The target was the ESAT-6-like protein from Paenibacillus.

Target sequence: MSGRIEVSPEELRRAAADIRSGSDYGGELVARMSQIIETLNAEWEGVSQQRFRTEAEETKAQLVNFIQMMNSMEQELMSIAARFAEADGQ

Starting nanobody (VHH), numbered sequentially along the chain: EVQLVESGGGVVQPGGSLRLSCAASGSVSSRRVMAWYRQAPGKQRELVALISSEGRINSADSVKGRFTISRVNAKDTVYLQMNSLRPEDTALYYCYMFQLRGTSAGEYWGQGTLVTVSS

The two are predicted to dock like this:
Amino acid sequence: MSGRIEVSPEELRRAAADIRSGSDYGGELVARMSQIIETLNAEWEGVSQQRFRTEAEETKAQLVNFIQMMNSMEQELMSIAARFAEADGQ
Amino acid sequence: EVQLVESGGGVVQPGGSLRLSCAASGSVSSRRVMAWYRQAPGKQRELVALISSEGRINSADSVKGRFTISRVNAKDTVYLQMNSLRPEDTALYYCYMFQLRGTSAGEYWGQGTLVTVSS
């Protein structure tokens, strides 16, 4: 006998809200990484400093991409919650 | 596309006050972080104050109790109220925004507004 997963629209909305909070906090991290990169631009010159700066820019870009994925997940969960609520005749 | 326009910089005596404003225009989203940075000659650019999309505020220790970041209900304008100004607050002040819009994300910087606190 197979198990069933029971998830209410409310639980889905709560999960979406948690993901939204996470992606918003990620935006604060992007801002702080930008400060670090600007400090490197102002203070350092040289090949090894340029390599580290390039790696920092790439890391920030990956964080931005991850935040975009989190935002997409939040929107998808809200869509699923709406469909479940409609199916229940709400 | 977003543009940030700062205003409110100027020359002020120590102990004085200034209010900086930053207006965002273009494709602006409510899902954004707004911040003020500053850079004095020969110094690192530093975060002064940040306000998250949820309204959470973070300020540098050097300005706590003196500077307050805030935004208008429309969320397209952010302010920095600067009180009890000191000569070491002299710097070019930059507005910064990171936003999520649809499936895209972007960073934006203003060109800066100069604040000079004469000793």

All structures were computed, and every statement about binding is a prediction from those models rather than a measurement.

## Mutant 1: Y96→I

Y96, in the binder's CDR3, rested against target A31. In terms of predicted binding, Y96→I was a large step backward from the starting design, which remained the running best. The mutant could not be placed reliably on the target. A short, branched side chain may have been a poor substitute for the ring against the helix.

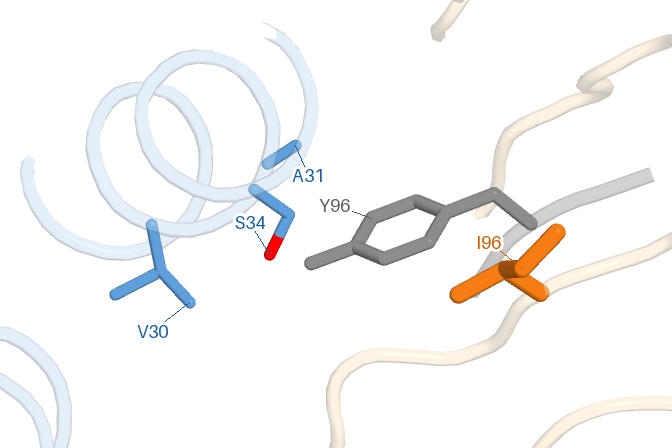
Y96→I near target V30, A31 and S34, with the old side chain gray, the new one orange and target residues blue. Here and below, any dashes link polar atoms that lie close in one sampled model; the text counts only contacts that most of the models share.

## Mutant 2: R56→Q

R56, in CDR2, formed a salt bridge with target E28. R56→Q left the nanobody a weaker predicted binder. Its new contacts were uncertain, but neutral glutamine cannot form a salt bridge, which probably accounted for the loss.

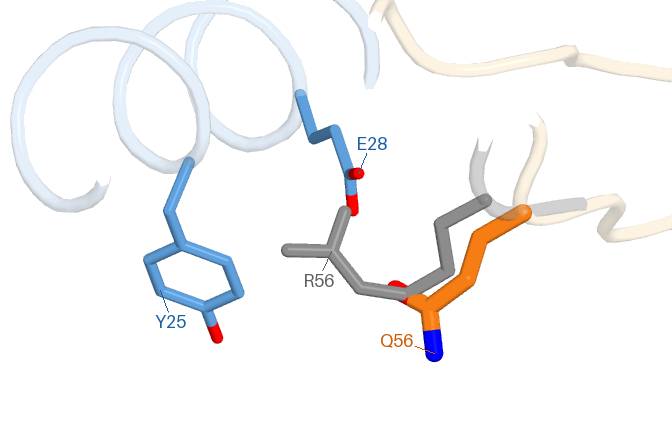
R56→Q beside target Y25 and E28.

## Mutant 3: R56→K

R56→K kept a positive charge at the position that paired with target E28. When it was introduced, the modeled complex was weaker. K56 held no lasting contact with the target. Together with the glutamine result, this suggested that the pairing needed arginine's reach and broad guanidinium group as well as its charge.

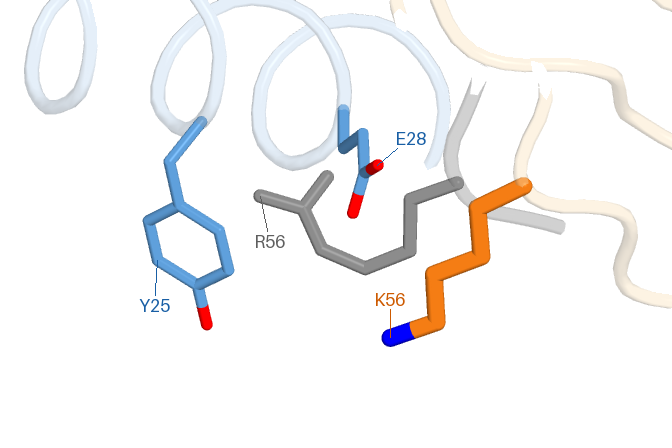
R56→K beside target Y25 and E28.

## Mutant 4: Y96→S

Y96→S replaced the ring lying against target A31 with a small polar side chain. For predicted binding, it was a step backward from the running best. No dependable binding geometry emerged. Serine and isoleucine both presumably lost the ring's packing, although the contacts did not explain why serine cost less.

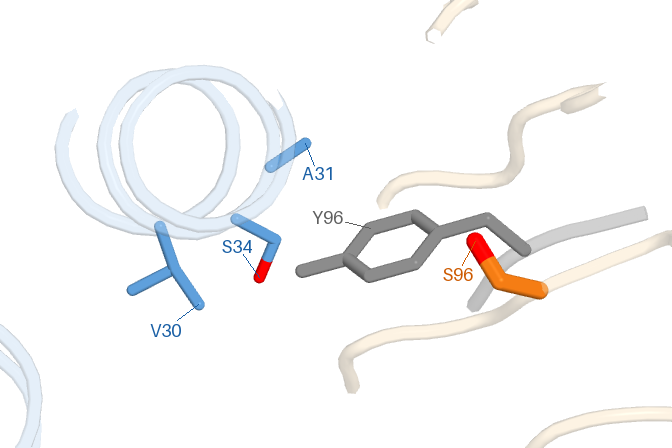
Y96→S near target V30, A31 and S34.

## Mutant 5: V33→P

V33, in CDR1, sat against target G27 and E28. V33→P left a binder expected to hold the target less well, and its placement was unresolved. Proline restricts the backbone and lacks an amide hydrogen, so it may have distorted this close contact.

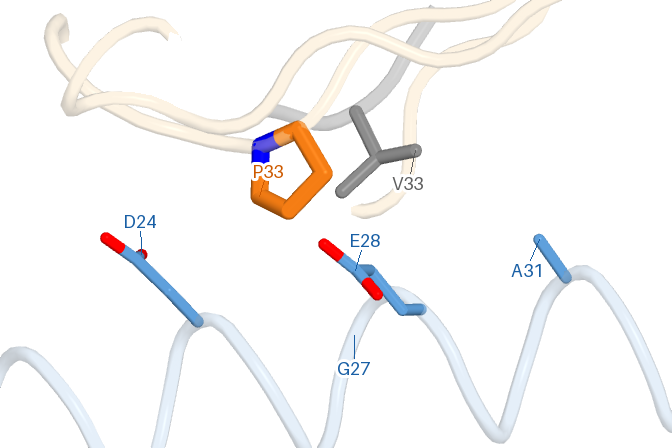
V33→P facing target D24, G27, E28 and A31.

## Mutant 6: S52→G

S52, in CDR2, touched target E28. With S52→G, the complex was predicted to be about as tight as before, and the change was not retained. G52 made no persistent contact, suggesting that the serine side chain had contributed little.

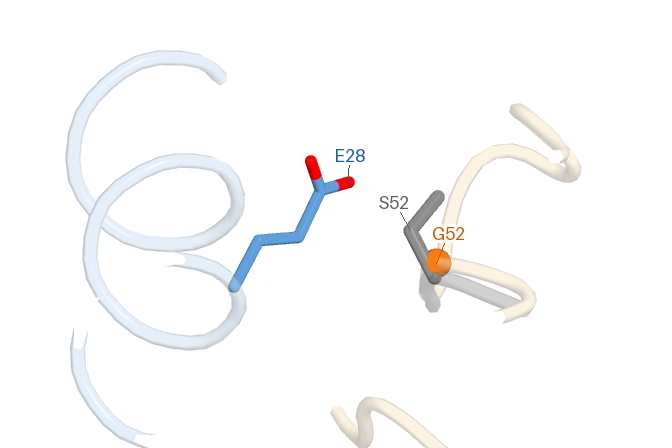
S52→G beside target E28.

## Mutant 7: E107→L

E107, in CDR3, lay against target V30 and K60, hydrogen-bonded to S34 and formed a salt bridge with K60. In computed binding, E107→L was a major setback relative to the running best. The model gave no trustworthy arrangement. Leucine could offer packing but neither polar interaction, the likely source of the penalty.

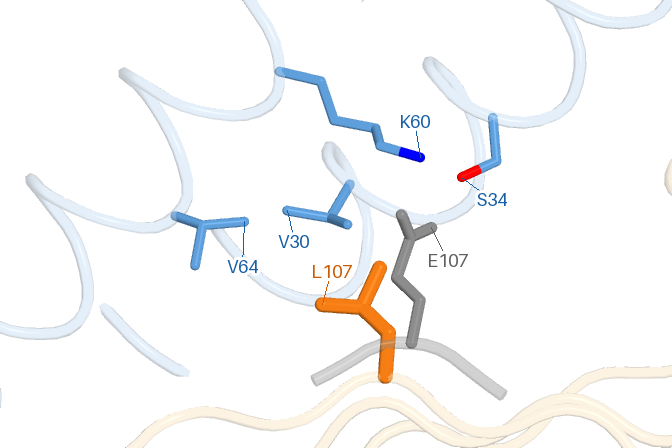
E107→L among target V30, S34, K60 and V64.

## Mutant 8: V33→Y

V33→Y put a large aromatic residue where valine had met target G27 and E28. It made the nanobody a weaker binder in the prediction. New contacts could not be assigned, but the ring was plausibly too bulky for a position so near the helix.

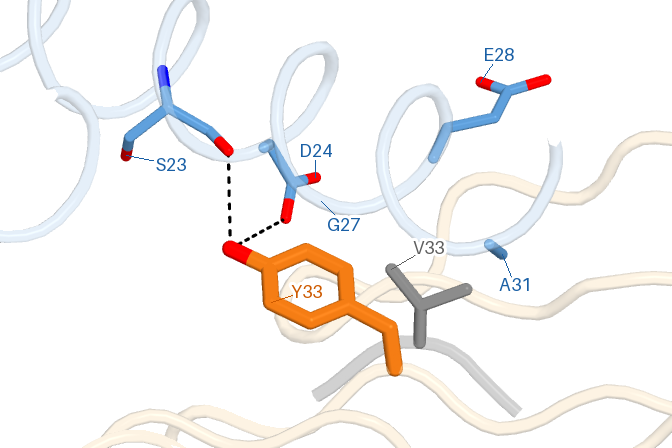
V33→Y facing target S23, D24, G27, E28 and A31.

## Mutant 9: E107→Q

E107→Q kept the shape of the residue that bonded to target S34 and K60 but removed its charge. On its introduction, the predicted complex was weaker and its geometry uncertain. Both replacements at this position pointed to a need for the salt bridge. Glutamine may have cost less than leucine because it can still form hydrogen bonds.

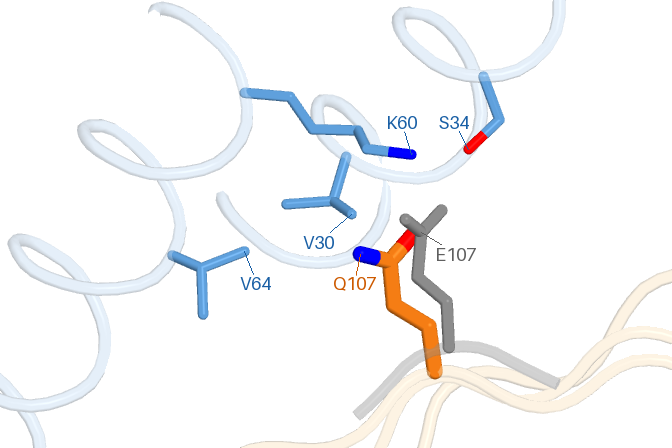
E107→Q among target V30, S34, K60 and V64.

## Mutant 10: V33→G

V33→G removed the side chain that touched target G27 and E28. In terms of modeled binding, it fell far behind the running best, with no well-defined complex. Glycine probably left a gap and loosened the backbone. Taken with proline and tyrosine, it suggested a need for compact hydrophobic packing on an undistorted backbone.

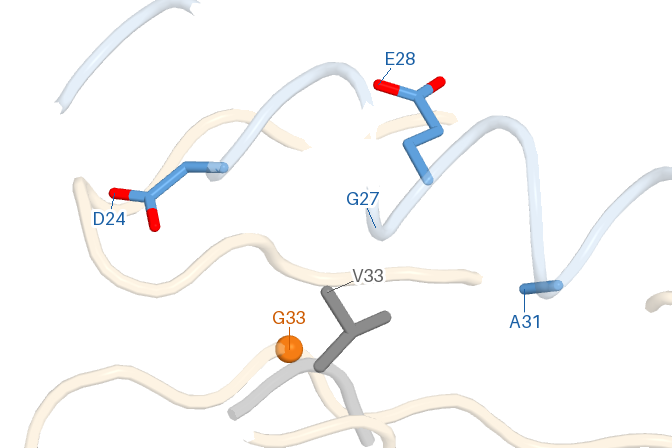
V33→G facing target D24, G27, E28 and A31.

## Mutant 11: E54→R and S104→D

E54, in CDR2, hydrogen-bonded to target S21 and lay near the like charge of D24, while S104, in CDR3, only grazed target Q68. Together, E54→R and S104→D probably left a weaker predicted binder, and the pair was not retained.

R54 kept the bond to target S21 and leaned on D24, but approached the positive R20. Binder D104 had no stable contact. One repulsion may have replaced another, although the effects of the two changes could not be separated.

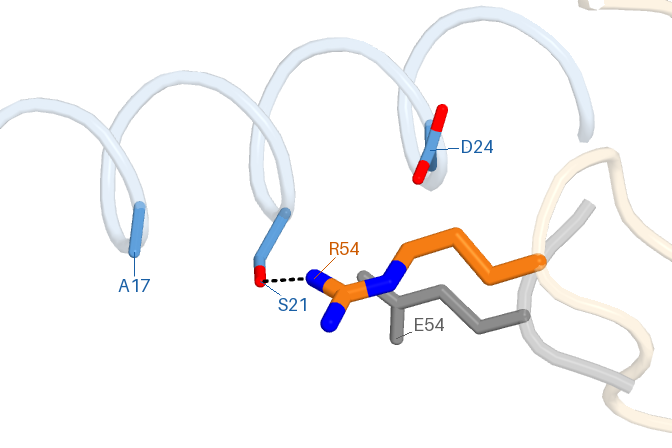
E54→R near target A17, S21 and D24.

## Mutant 12: F98→I and L100→Y

In CDR3, F98 covered target G27, V30, V64 and I67, and binder L100 also touched I67. When F98→I and L100→Y were introduced, the modeled complex was tighter, and this mutant became the running best.

I98 reached only target G27 and V30. Y100 spread across target S23, D24, G27 and I67, hydrogen-bonding to D24 and, through its backbone, to N71. Binder E54 gained packing against target D24, as did binder R101 against Q75. Binder G102 and T103 lost their backbone bonds to target N71 and Q68, respectively. The smaller isoleucine may have made room for a tyrosine that combined packing with polar bonding, but neither change was tested alone.

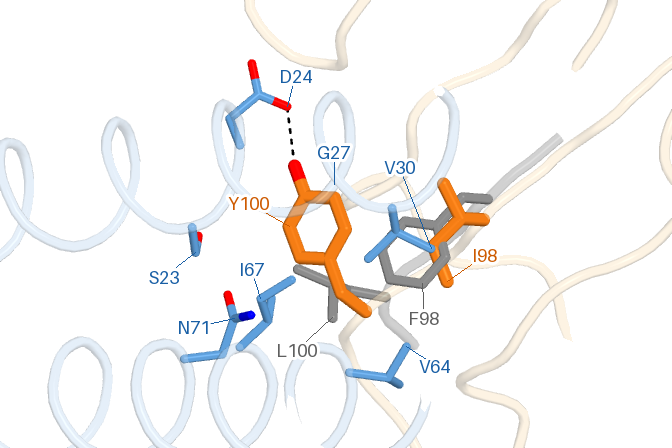
F98→I and L100→Y against target S23, D24, G27, V30, V64, I67 and N71.

## Mutant 13: S53→R

S53, in CDR2, hydrogen-bonded to target D24 through both its side chain and its backbone. S53→R left a much weaker predicted binder that could not be positioned with confidence. Although arginine complements aspartate in charge, its bulk probably disrupted these short-range bonds.

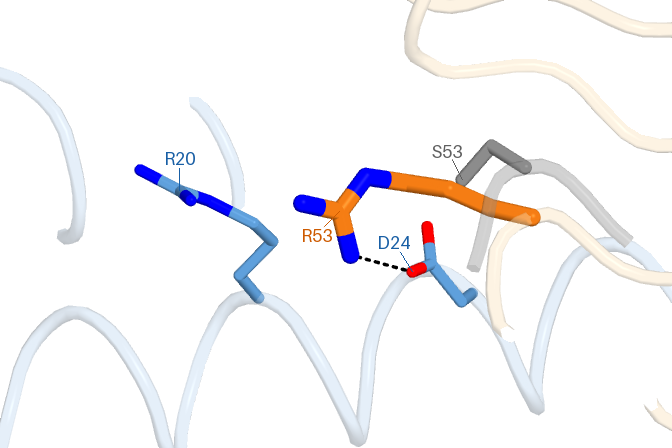
S53→R near target R20 and D24.

## Mutant 14: E54→Q and Y100→R

E54 contacted target S21 and D24, while Y100 spanned target S23, D24, G27 and I67 and bonded to N71. For expected binding, E54→Q with Y100→R was a large step backward from the running best. The new contacts were undetermined. Losing the flat ring was a plausible cause, but the glutamine could also have contributed.

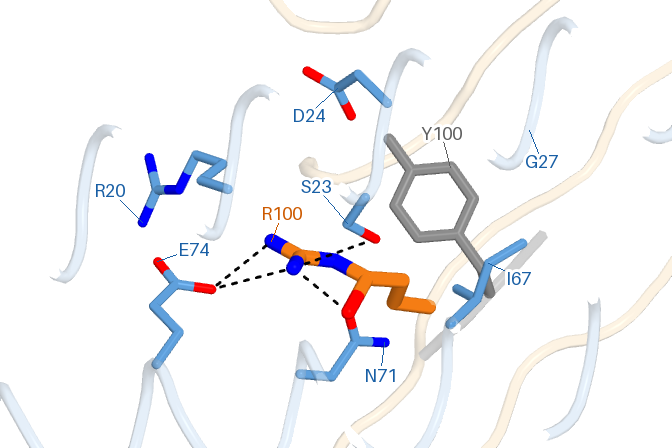
Y100→R among target R20, S23, D24, G27, I67, N71 and E74.

## Mutant 15: E54→R

E54 touched and hydrogen-bonded to target S21 and D24, holding its negative charge near that of D24. E54→R alone left the nanobody a stronger predicted binder and was carried into the running best.

R54 simply rested on target D24, without a salt bridge, so relief of repulsion was a likely reason. Binder R31 exchanged its bond to target N71 for a hydrogen bond to S23 and a salt bridge with D24, and binder L47 met target Q35. Binder V33 lost its contact with target G27, and Y37 its bond to the backbone of target A31. The contrast with mutant 11 could have reflected either S104→D or the different residues at binder positions 98 and 100.

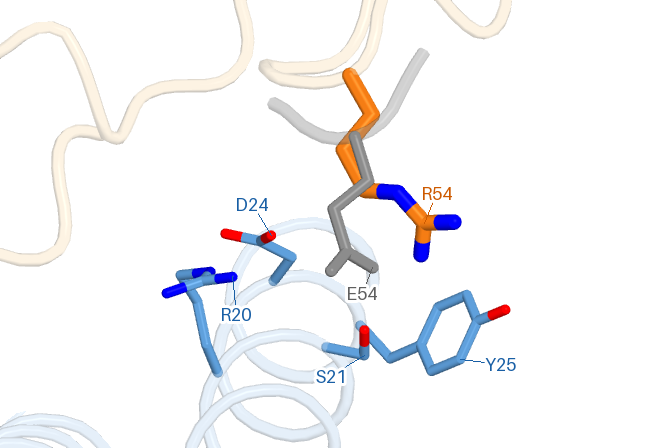
E54→R near target R20, S21, D24 and Y25.

## Mutant 16: Y100→S

Y100 lay across target S23, D24, G27 and I67, with hydrogen bonds to D24 and N71. When Y100→S was introduced, the computed complex was far weaker and had no reliable geometry. Serine kept a hydroxyl but presumably could neither cover this surface nor reach target D24, supporting an important role for the ring.

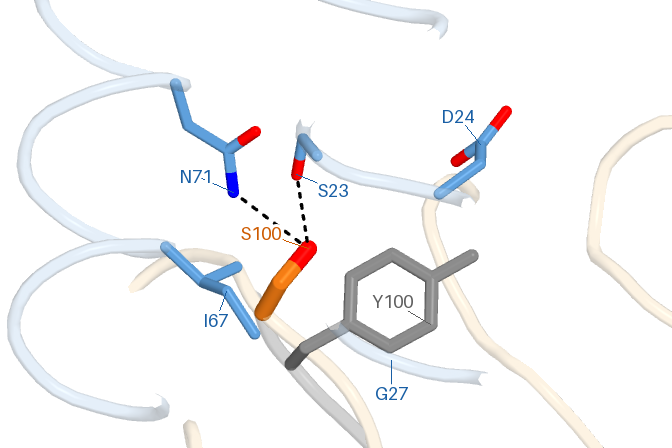
Y100→S against target S23, D24, G27, I67 and N71.

## Mutant 17: R54→K and I98→F

In the running best, R54 rested on target D24, and I98 on target V30 and A31. In terms of predicted binding, R54→K with I98→F was a step backward.

K54 only brushed target S21 and D24, while F98 touched target G27, V30 and I67. Binder Y100 traded its packing and hydrogen bond with target D24 for bonds to the backbone of S23 and D24. Binder Y96 lost its packing on target S34, and Y37 regained its bond to the backbone of target A31. Phenylalanine may have nudged the neighboring tyrosines, or lysine may have been too short; the paired changes left this open.

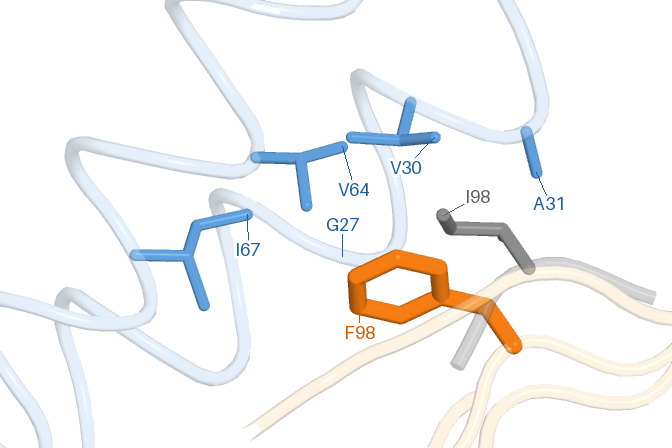
I98→F near target G27, V30, A31, V64 and I67.

## Mutant 18: R101→Y

R101, in CDR3, formed a salt bridge with target E74. R101→Y produced a stronger predicted binder, which became the running best.

Y101 lay against target N71 and hydrogen-bonded to Q75. Binder R31 regained its bond to target N71 and gave up those to S23 and D24, while binder Y37 met target E38. Ring packing and a hydrogen bond on this amide-rich stretch of helix apparently outweighed the lost charge pair.

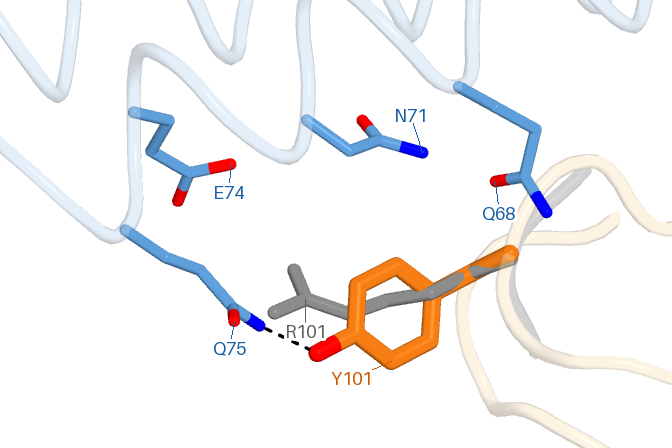
R101→Y beside target Q68, N71, E74 and Q75.

## The best design and what the target favored

The overall best design carried E54→R, F98→I, L100→Y and R101→Y. It was predicted to bind far better than the starting nanobody, with a confidently modeled interface.

Final sequence: EVQLVESGGGVVQPGGSLRLSCAASGSVSSRRVMAWYRQAPGKQRELVALISSRGRINSADSVKGRFTISRVNAKDTVYLQMNSLRPEDTALYYCYMIQYYGTSAGEYWGQGTLVTVSS

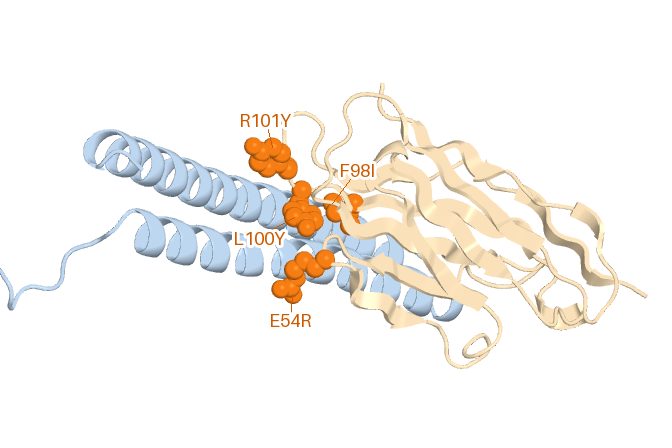
The final complex, with the target pale blue, the binder pale orange and the side chains that differ from the start as orange spheres.

The predictions favored a binder that laid CDR3 tyrosines along the target's helices: Y96 on target A31 and S34, Y100 across target S23, D24, G27 and I67, and Y101 on target N71 and Q75. Compact hydrophobic residues accompanied them at binder positions 33 and 98, although I98 was only assessed in paired changes. Around this packing, the models favored arginine at 56 for target E28, glutamate at 107 for target K60 and S34, and a small serine at 53 with arginine at 54 for target D24. Binder position 52 tolerated glycine.

The predictions disfavored removing the rings at binder positions 96 or 100, placing glycine, proline or tyrosine at 33, crowding 53 with arginine, and keeping an acid at 54 beside target D24. They also disfavored neutralizing binder R56 or E107, and even lysine did not stand in for R56.